# Pairing with an exposed strand: a minibinder for TsaE

An exposed β-strand edge poses a double chemical problem. Its backbone offers hydrogen bonds that water already satisfies, so a binder must replace that water while also accommodating the mix of greasy and polar side chains nearby. Here the edge belongs to TsaE, a tRNA threonylcarbamoyladenosine biosynthesis protein from Bacillota, and the binder is a 92-residue miniprotein.

Target sequence: MKTIKVITKTALQTKQLAEKLAGFLFAGSLITLSGQLGAGKTTFTQGLGKGLNIKKNITSPTFTLLKTYQGDLPLYHIDAYRLEGLNQDLGFEEYIDADGVCVIEWSHFISDLLPKKRINIEINILEDDSRELLITANGKEYERILDKLCIQ

Starting binder: ESSKTRIEYLQVDDNVRLKITIIRDFEQRQIIYQITAITTDPETGQITVDIYLFVLKESEDPSKAIQEFDVGGYDATMTLEGDNPVIKLKPQ

Modelled complex:
Amino acid sequence: MKTIKVITKTALQTKQLAEKLAGFLFAGSLITLSGQLGAGKTTFTQGLGKGLNIKKNITSPTFTLLKTYQGDLPLYHIDAYRLEGLNQDLGFEEYIDADGVCVIEWSHFISDLLPKKRINIEINILEDDSRELLITANGKEYERILDKLCIQ
Amino acid sequence: ESSKTRIEYLQVDDNVRLKITIIRDFEQRQIIYQITAITTDPETGQITVDIYLFVLKESEDPSKAIQEFDVGGYDATMTLEGDNPVIKLKPQ
């Protein structure tokens, strides 16, 4: 397990970091995003989409659970915000293990469904309105991705 | 433990189909509307799936429940007549 910390000053920098990360991902990659409302989870997801050459705009409207996008790899964007407190099986779990890149916003609401091997990103808002991204890789393939991400 | 589920289908066009799953959850006193949009790209044959989730709590007025979303080249609006979903689609 490996953890790195990255500070971004702007939404563009957050997107650029995600775009760089996307270049190292593989079919079956899982990325989980946590952080308060407005921290930059969807901004990060948009950067991943750019790095995968996805042409459609990536958005997370209030009621979206899953959006799928076609790019160099398929992107499965899950927003688990509406799942808080629900006891129903809603049939989205197959996309977590699918042959593409799965990105999950608000993933703590579905912690029981998450494979241990993943990249987890916690996005914190700092006092100067910059962002702190705590990026944790669990699993050797994900650790190698973080090693590549750190090479400047 | 105690819920009732019904499923309705809407074929929008040759390439776009909606599966509407309506779950009445008696324990949590709510209705869950899950819209699964299945879109086929007419040029490549690729299938994509989008899922929208709308929860109406028993205390909420269904006549004020409006959900807007986008499906396979359509602007979609879901409203409720009682607890029945009504989906209106306009081509983009």
């Amino acid at each position: 397990m490996k953890t790195i910390k990255v500070i971004t000053k702007t939404a563009l920098q957050t997107k650029q970091l995600a775009e760089k990360l996307a270049g190292f991902l593989f079919a079956g990659s899982l990325i989980t995003l946590s952080g308060q409302l407005g921290a930059g989870k969807t901004t990060f997801t948009q950067g991943l989409g750019k790095g995968l050459n996805i042409k459609k705009n990536i958005t997370s409207p209030t009621f979206t659970l899953l959006k799928t996008y076609q790019g160099d790899l398929p992107l499965y964007h899950i927003d688990a915000y509406r799942l808080e407190g629900l006891n129903q099986d809603l049939g989205f779990e197959e996309y977590i293990d699918a042959d593409g890149v799965c990105v999950i916003e608000w993933s703590h609401f579905i912690s029981d469904l998450l494979p241990k091997k993943r990249i987890n990103i916690e996005i914190n808002i700092l006092e100067d309105d910059s962002r702190e991204l705590l990026i944790t890789a669990n699993g050797k393939e994900y650790e190698r991705i973080l090693d590549k991400l750190c090479i400047q | 433990e105690s819920s009732k589920t019904r499923i309705e289908y809407l074929q929008v066009d040759d390439n776009v189909r909606l599966k509407i799953t309506i779950i009445r959850d008696f324990e949590q006193r709510q209705i869950i509307y899950q819209i699964t949009a299945i879109t086929t790209d007419p040029e490549t044959g690729q299938i994509t799936v989008d899922i929208y989730l709308f929860v109406l709590k028993e205390s909420e007025d269904p006549s004020k429940a409006i959900q807007e979303f986008d499906v396979g080249g359509y602007d979609a609006t879901m409203t409720l007549e009682g607890d029945n979903p009504v989906i209106k689609l306009k081509p983009q």

Every structure and outcome below comes from computation, and none has been measured in an experiment.

In the starting model, binder strand 4 runs along the target's edge. Binder Val49 hydrogen-bonds through its backbone to target Thr68, Ile51 pairs with the backbone of target Leu65 and Leu66, and Leu53 pairs with that of target Phe63. Binder Asp50 forms a salt bridge with target Lys67, while binder Phe54 and Gln67 rest against target Phe63. Binder Asp25, Gln28, Ile32 and Gln34 meet a target loop spanning Gly85 to Leu90.

Each candidate carries edits to the binder and is compared with the baseline, the best design so far.

## Candidate 1

The edits p.Gln28Thr and p.Asp50Leu are together expected to hurt. In a binder loop, Thr28 loses the hydrogen bond that glutamine makes to the backbone of target Gly85. On strand 4, Leu50 still touches target Lys67 but cannot supply the salt bridge or the hydrogen bond to target Thr68. Lost polar contacts are a plausible cause, though neither edit is isolated. The baseline stays.

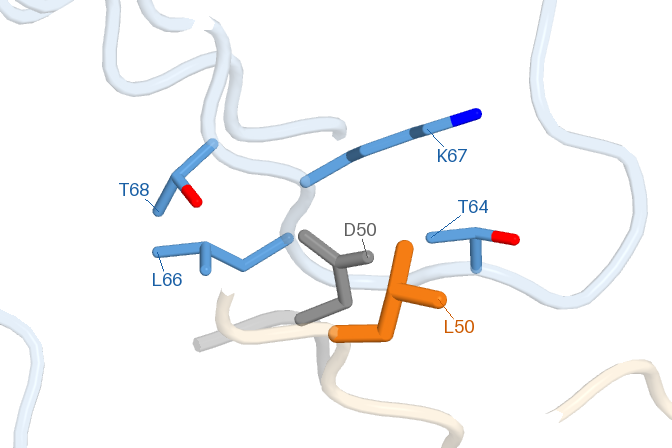
The p.Asp50Leu edit, with the old side chain in gray, the new one in orange, and target Thr64, Leu66, Lys67 and Thr68 in blue. Only one of the repeated predictions is pictured each time, with dashes for its possible hydrogen bonds; some don't hold up in repeat predictions, and the text doesn't count them.

## Candidate 2

With p.Ile32Trp, predicted affinity is far lower. In the baseline, Ile32 on strand 3 nestles against target Leu86 and Gln88. The candidate cannot be placed reliably on the target, so there are no new contacts to read. The indole ring may be too bulky for this spot, and the edit is dropped.

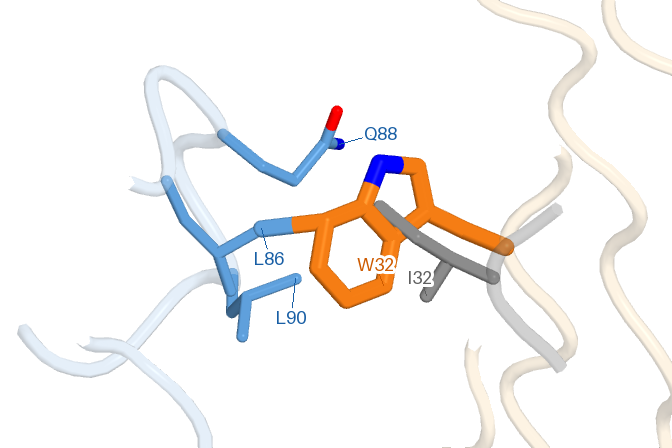
The p.Ile32Trp edit beside target Leu86, Gln88 and Leu90.

## Candidate 3

Combining p.Gln28Glu and p.Gln67Leu leaves predicted affinity essentially unchanged. Glu28 gives up the hydrogen bond to target Gly85, while Leu67 on strand 5 lies against target Phe63 as glutamine does. Unless the edits offset each other, that hydrogen bond seems to matter little. Neither edit is kept.

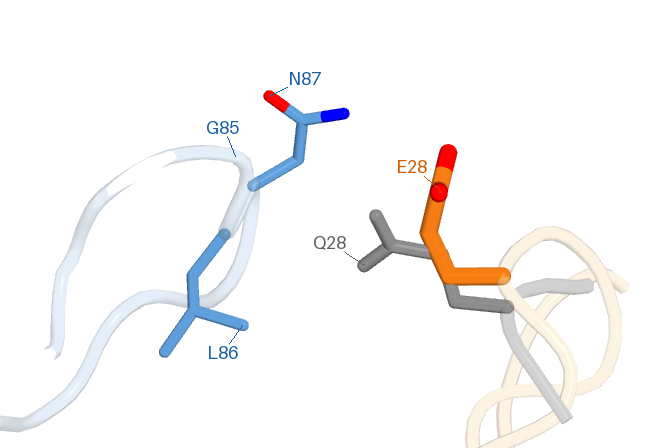
The p.Gln28Glu edit near target Gly85, Leu86 and Asn87.

## Candidate 4

The calculation disfavors p.Ser3Thr with p.Asp25His. Position 3 on strand 1 loses a glancing contact with target Gln88, while His25 on strand 2 preserves aspartate's hydrogen bond to that residue. Elsewhere, binder Ile32 comes away from target Gln88, and binder Leu53 from target Leu90. Looser packing along the loop may explain the result, and the baseline stands.

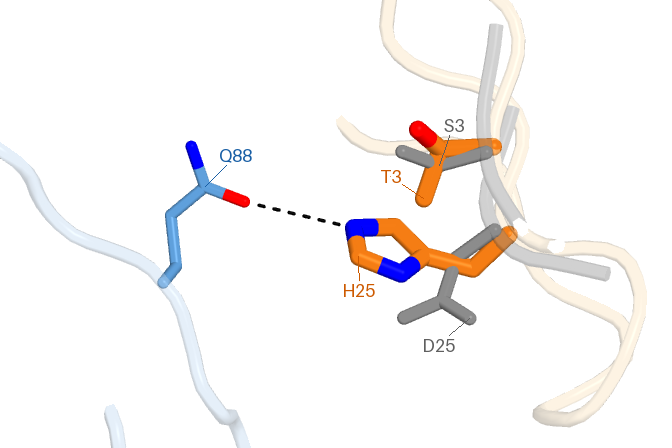
The p.Asp25His and p.Ser3Thr edits with target Gln88.

## Candidate 5

The pair p.Asp25Tyr and p.Tyr52Ser is computed to be strongly unfavorable. In the baseline, Asp25 hydrogen-bonds to target Gln88, and Tyr52 on strand 4 leans on target Thr64 and hydrogen-bonds to target Lys67. No trustworthy complex emerges. Serine may be too short to stand in for the ring, or Tyr25 may crowd the target loop. Both edits are discarded.

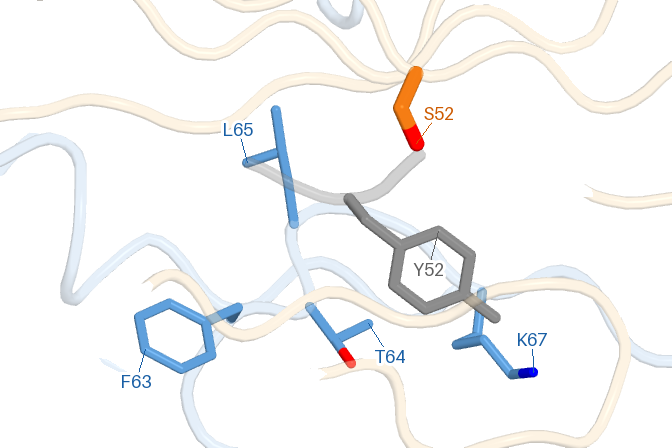
The p.Tyr52Ser edit, laid onto the baseline pose, with target Phe63, Thr64, Leu65 and Lys67.

## Candidate 6

Predicted affinity is much lower with p.Asp25Trp and p.Tyr52Gln. The same baseline contacts are at stake, and the binder's placement is again uncertain. Because this candidate also enlarges position 25 while removing the ring at 52, the two explanations remain entangled. The baseline is unchanged.

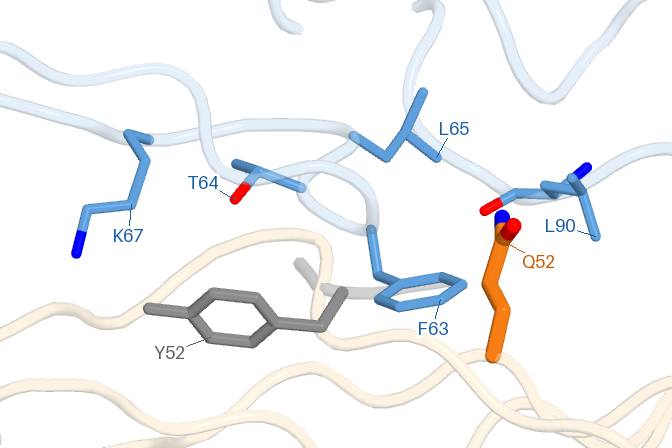
The p.Tyr52Gln edit, superimposed on the baseline pose, with target Phe63, Thr64, Leu65, Lys67 and Leu90.

## Candidate 7

Together, p.Ile32Thr and p.Asp70Glu are expected to hurt badly. Baseline Ile32 sits against target Leu86 and Gln88, whereas Asp70 on strand 5 only grazes target Lys67. The candidate yields no dependable arrangement and is set aside. Read with candidate 2, it suggests that position 32 needs a medium-sized nonpolar side chain, although Glu70 could contribute to the loss.

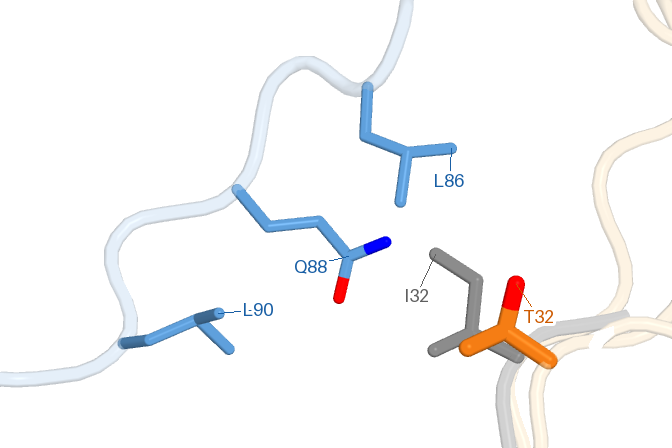
The p.Ile32Thr edit among target Leu86, Gln88 and Leu90.

## Candidate 8

With p.Gln46Asp and p.Gln67Trp, predicted affinity is higher. Asp46 on strand 4 settles against target Gln70, which glutamine hardly reaches, and neighboring binder Ile47 gains a backbone hydrogen bond to it. Trp67 keeps the contact with target Phe63 and offers it a broad aromatic face. Either change could outweigh the lost contact between binder Ile32 and target Leu86. Both edits enter the baseline.

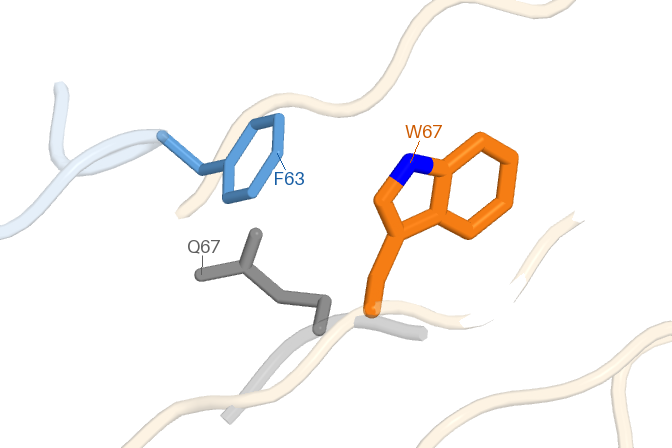
The p.Gln67Trp edit next to target Phe63.

## Candidate 9

The calculation favors p.Asp50Glu with p.Val55Leu, both on strand 4. Glu50 stays against target Lys67, though without the salt bridge in this model. Leu55 reaches target Leu86, whereas the shorter valine has no consistent partner. Binder Tyr52 trades its hydrogen bond to target Lys67 for contact with target Phe63. Added nonpolar packing is a reasonable explanation, but the credit belongs to the pair, and both are carried forward.

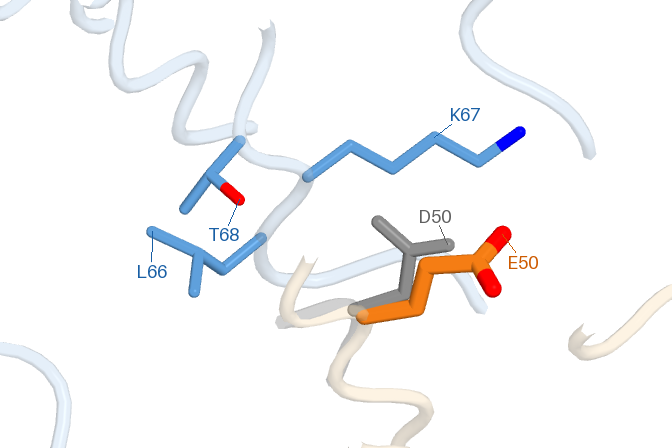
The p.Asp50Glu edit with target Leu66, Lys67 and Thr68.

## Candidate 10

The edit p.Ile47Leu is computed to be roughly neutral. Both residues hydrogen-bond to target Gln70 through the binder's backbone, so exchanging similar side chains probably changes little that the target encounters. The baseline keeps Ile47.

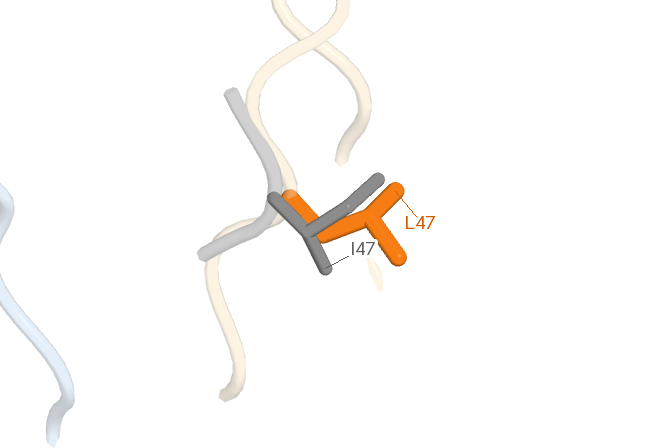
The p.Ile47Leu edit, with no target residue near enough to draw.

## Candidate 11

The edits p.Ile47Ser and p.Val49Asn are strongly disfavored by the calculation. Their backbone hydrogen bonds to target Gln70 and Thr68 survive, and Asn49 adds one to target Tyr95, but valine's packing against target Leu66 disappears. Farther along, binder Leu53 and Trp67 lose their hold on target Phe63. Isoleucine and valine are β-branched and suit strands, so these polar replacements may unsettle strand 4. Neither is kept.

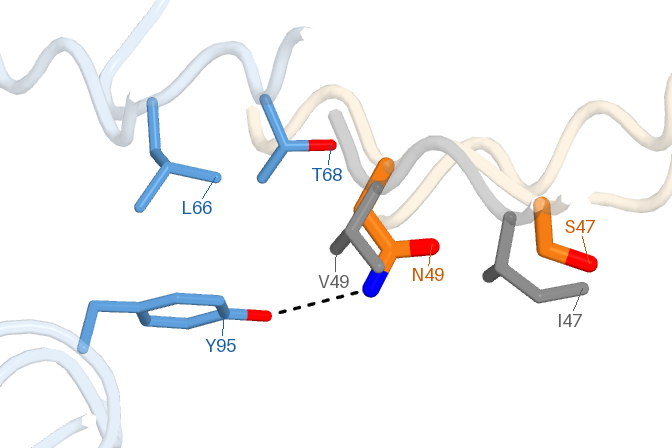
The p.Val49Asn and p.Ile47Ser edits with target Leu66, Thr68 and Tyr95.

## Candidate 12

For p.Ile23Leu with p.Phe54Tyr, predicted affinity is far lower. Position 23 on strand 2 goes from brushing target Leu90 to resting on target Gln88. On strand 4, Tyr54 loses phenylalanine's contact with target Phe63, which also parts from binder Tyr52, Trp67 and the Leu53 backbone. This disruption likely explains the drop, though it cannot be pinned on the added hydroxyl alone. The baseline holds.

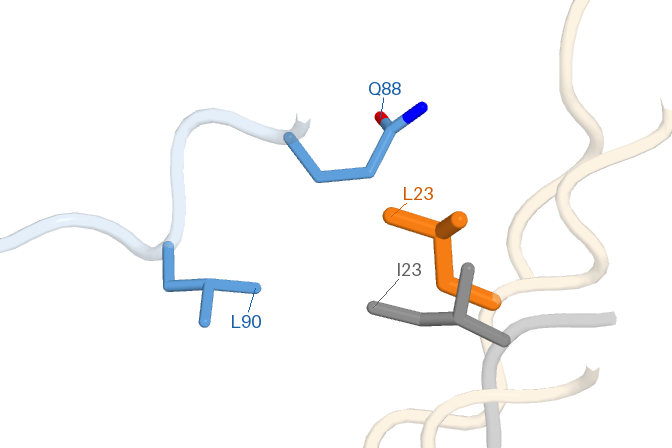
The p.Ile23Leu edit near target Gln88 and Leu90.

## Candidate 13

The combination of p.Asp46Ser and p.Glu50Tyr is expected to hurt severely. In the baseline, these acidic residues lie against target Gln70 and Lys67, respectively. The candidate has no credible docked structure and is dropped. Losing negative charge near the lysine, or adding a bulky ring there, could be responsible.

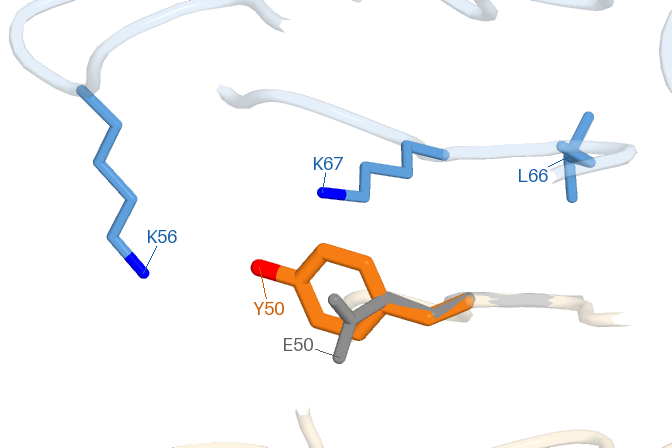
The p.Glu50Tyr edit, overlaid on the baseline pose, with target Lys56, Leu66 and Lys67.

## Candidate 14

The edits p.Asp46Leu and p.Val49Arg are computed to be highly unfavorable. Baseline Asp46 meets target Gln70, and Val49 tucks against target Leu66 while pairing with target Thr68. The new complex is too uncertain to interpret. As in candidate 11, a polar side chain at 49 may suit its leucine neighbor poorly, but a second edit again clouds the inference. The baseline stays.

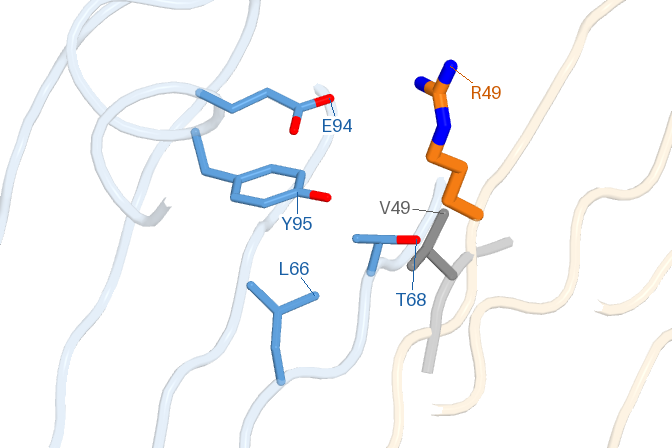
The p.Val49Arg edit among target Leu66, Thr68, Glu94 and Tyr95.

## Candidate 15

On its own, p.Leu55Lys makes predicted affinity much lower. Lys55 hydrogen-bonds to the backbone of target Arg82 but abandons leucine's packing against target Leu86. The new bond apparently cannot repay the lost nonpolar contact and the cost of drawing a charge partly out of water. Leu55 is retained.

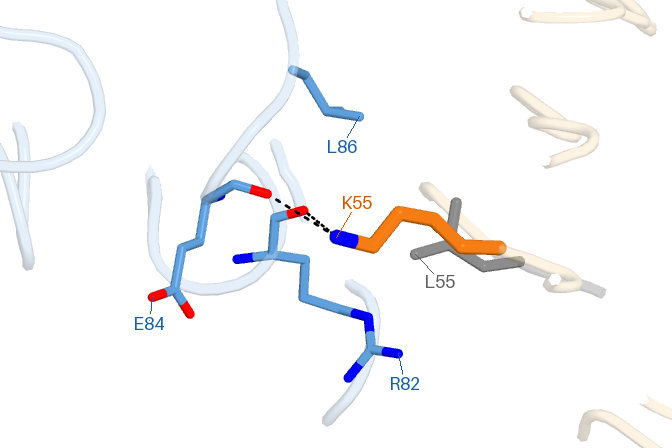
The p.Leu55Lys edit with target Arg82, Glu84 and Leu86.

## Candidate 16

The edit p.Gln30Leu, on strand 3, is expected to help. Old and new side chains both merely skim target Leu86, so the contacts do not explain the gain. Leucine may simply suit the nonpolar surroundings better. The edit joins the baseline.

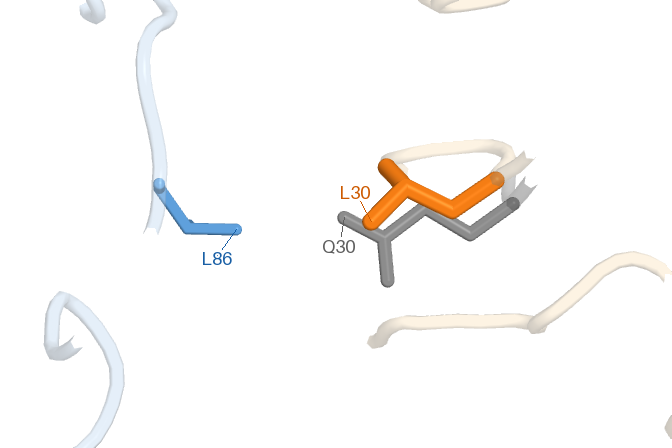
The p.Gln30Leu edit near target Leu86.

## The final design and what this target wants

The best design overall is candidate 16, which carries p.Gln30Leu, p.Gln46Asp, p.Asp50Glu, p.Val55Leu and p.Gln67Trp. Its predicted affinity is far higher than that of the starting binder, and its interface is modelled with confidence.

Final binder: ESSKTRIEYLQVDDNVRLKITIIRDFEQRLIIYQITAITTDPETGDITVEIYLFLLKESEDPSKAIWEFDVGGYDATMTLEGDNPVIKLKPQ

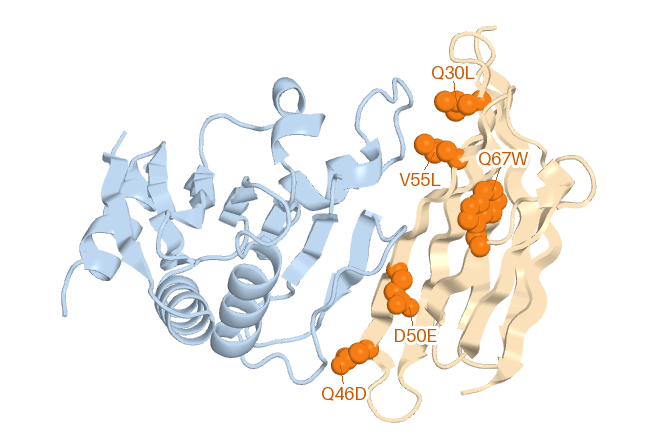
The whole final complex, with the target in pale blue, the binder in pale orange and side chains that differ from the start as orange spheres.

The predictions favor a binder whose strand 4 pairs with the target's backbone through Val49, Ile51 and Leu53, with nonpolar side chains facing the target's leucines. They favor aromatic residues around target Phe63, supplied by binder Tyr52, Phe54 and Trp67. Toward the target loop, they prefer medium-sized aliphatic residues at binder positions 30, 32 and 55, each supported by a single-edit comparison.

The favored polar contacts use acidic binder residues, although the evidence comes only from paired edits. Asp25 meets target Gln88, Asp46 meets target Gln70, and Glu50 forms a salt bridge with target Lys67 in the final model.

The calculations argue most directly against tryptophan at binder position 32 and lysine at 55. Less directly, they discourage large rings at 25, polar residues at 49, loss of the acid at 50, removal of the ring at 52, and changes that loosen the cluster around target Phe63. At this site, they favor keeping nonpolar packing over exchanging it for a new side-chain hydrogen bond.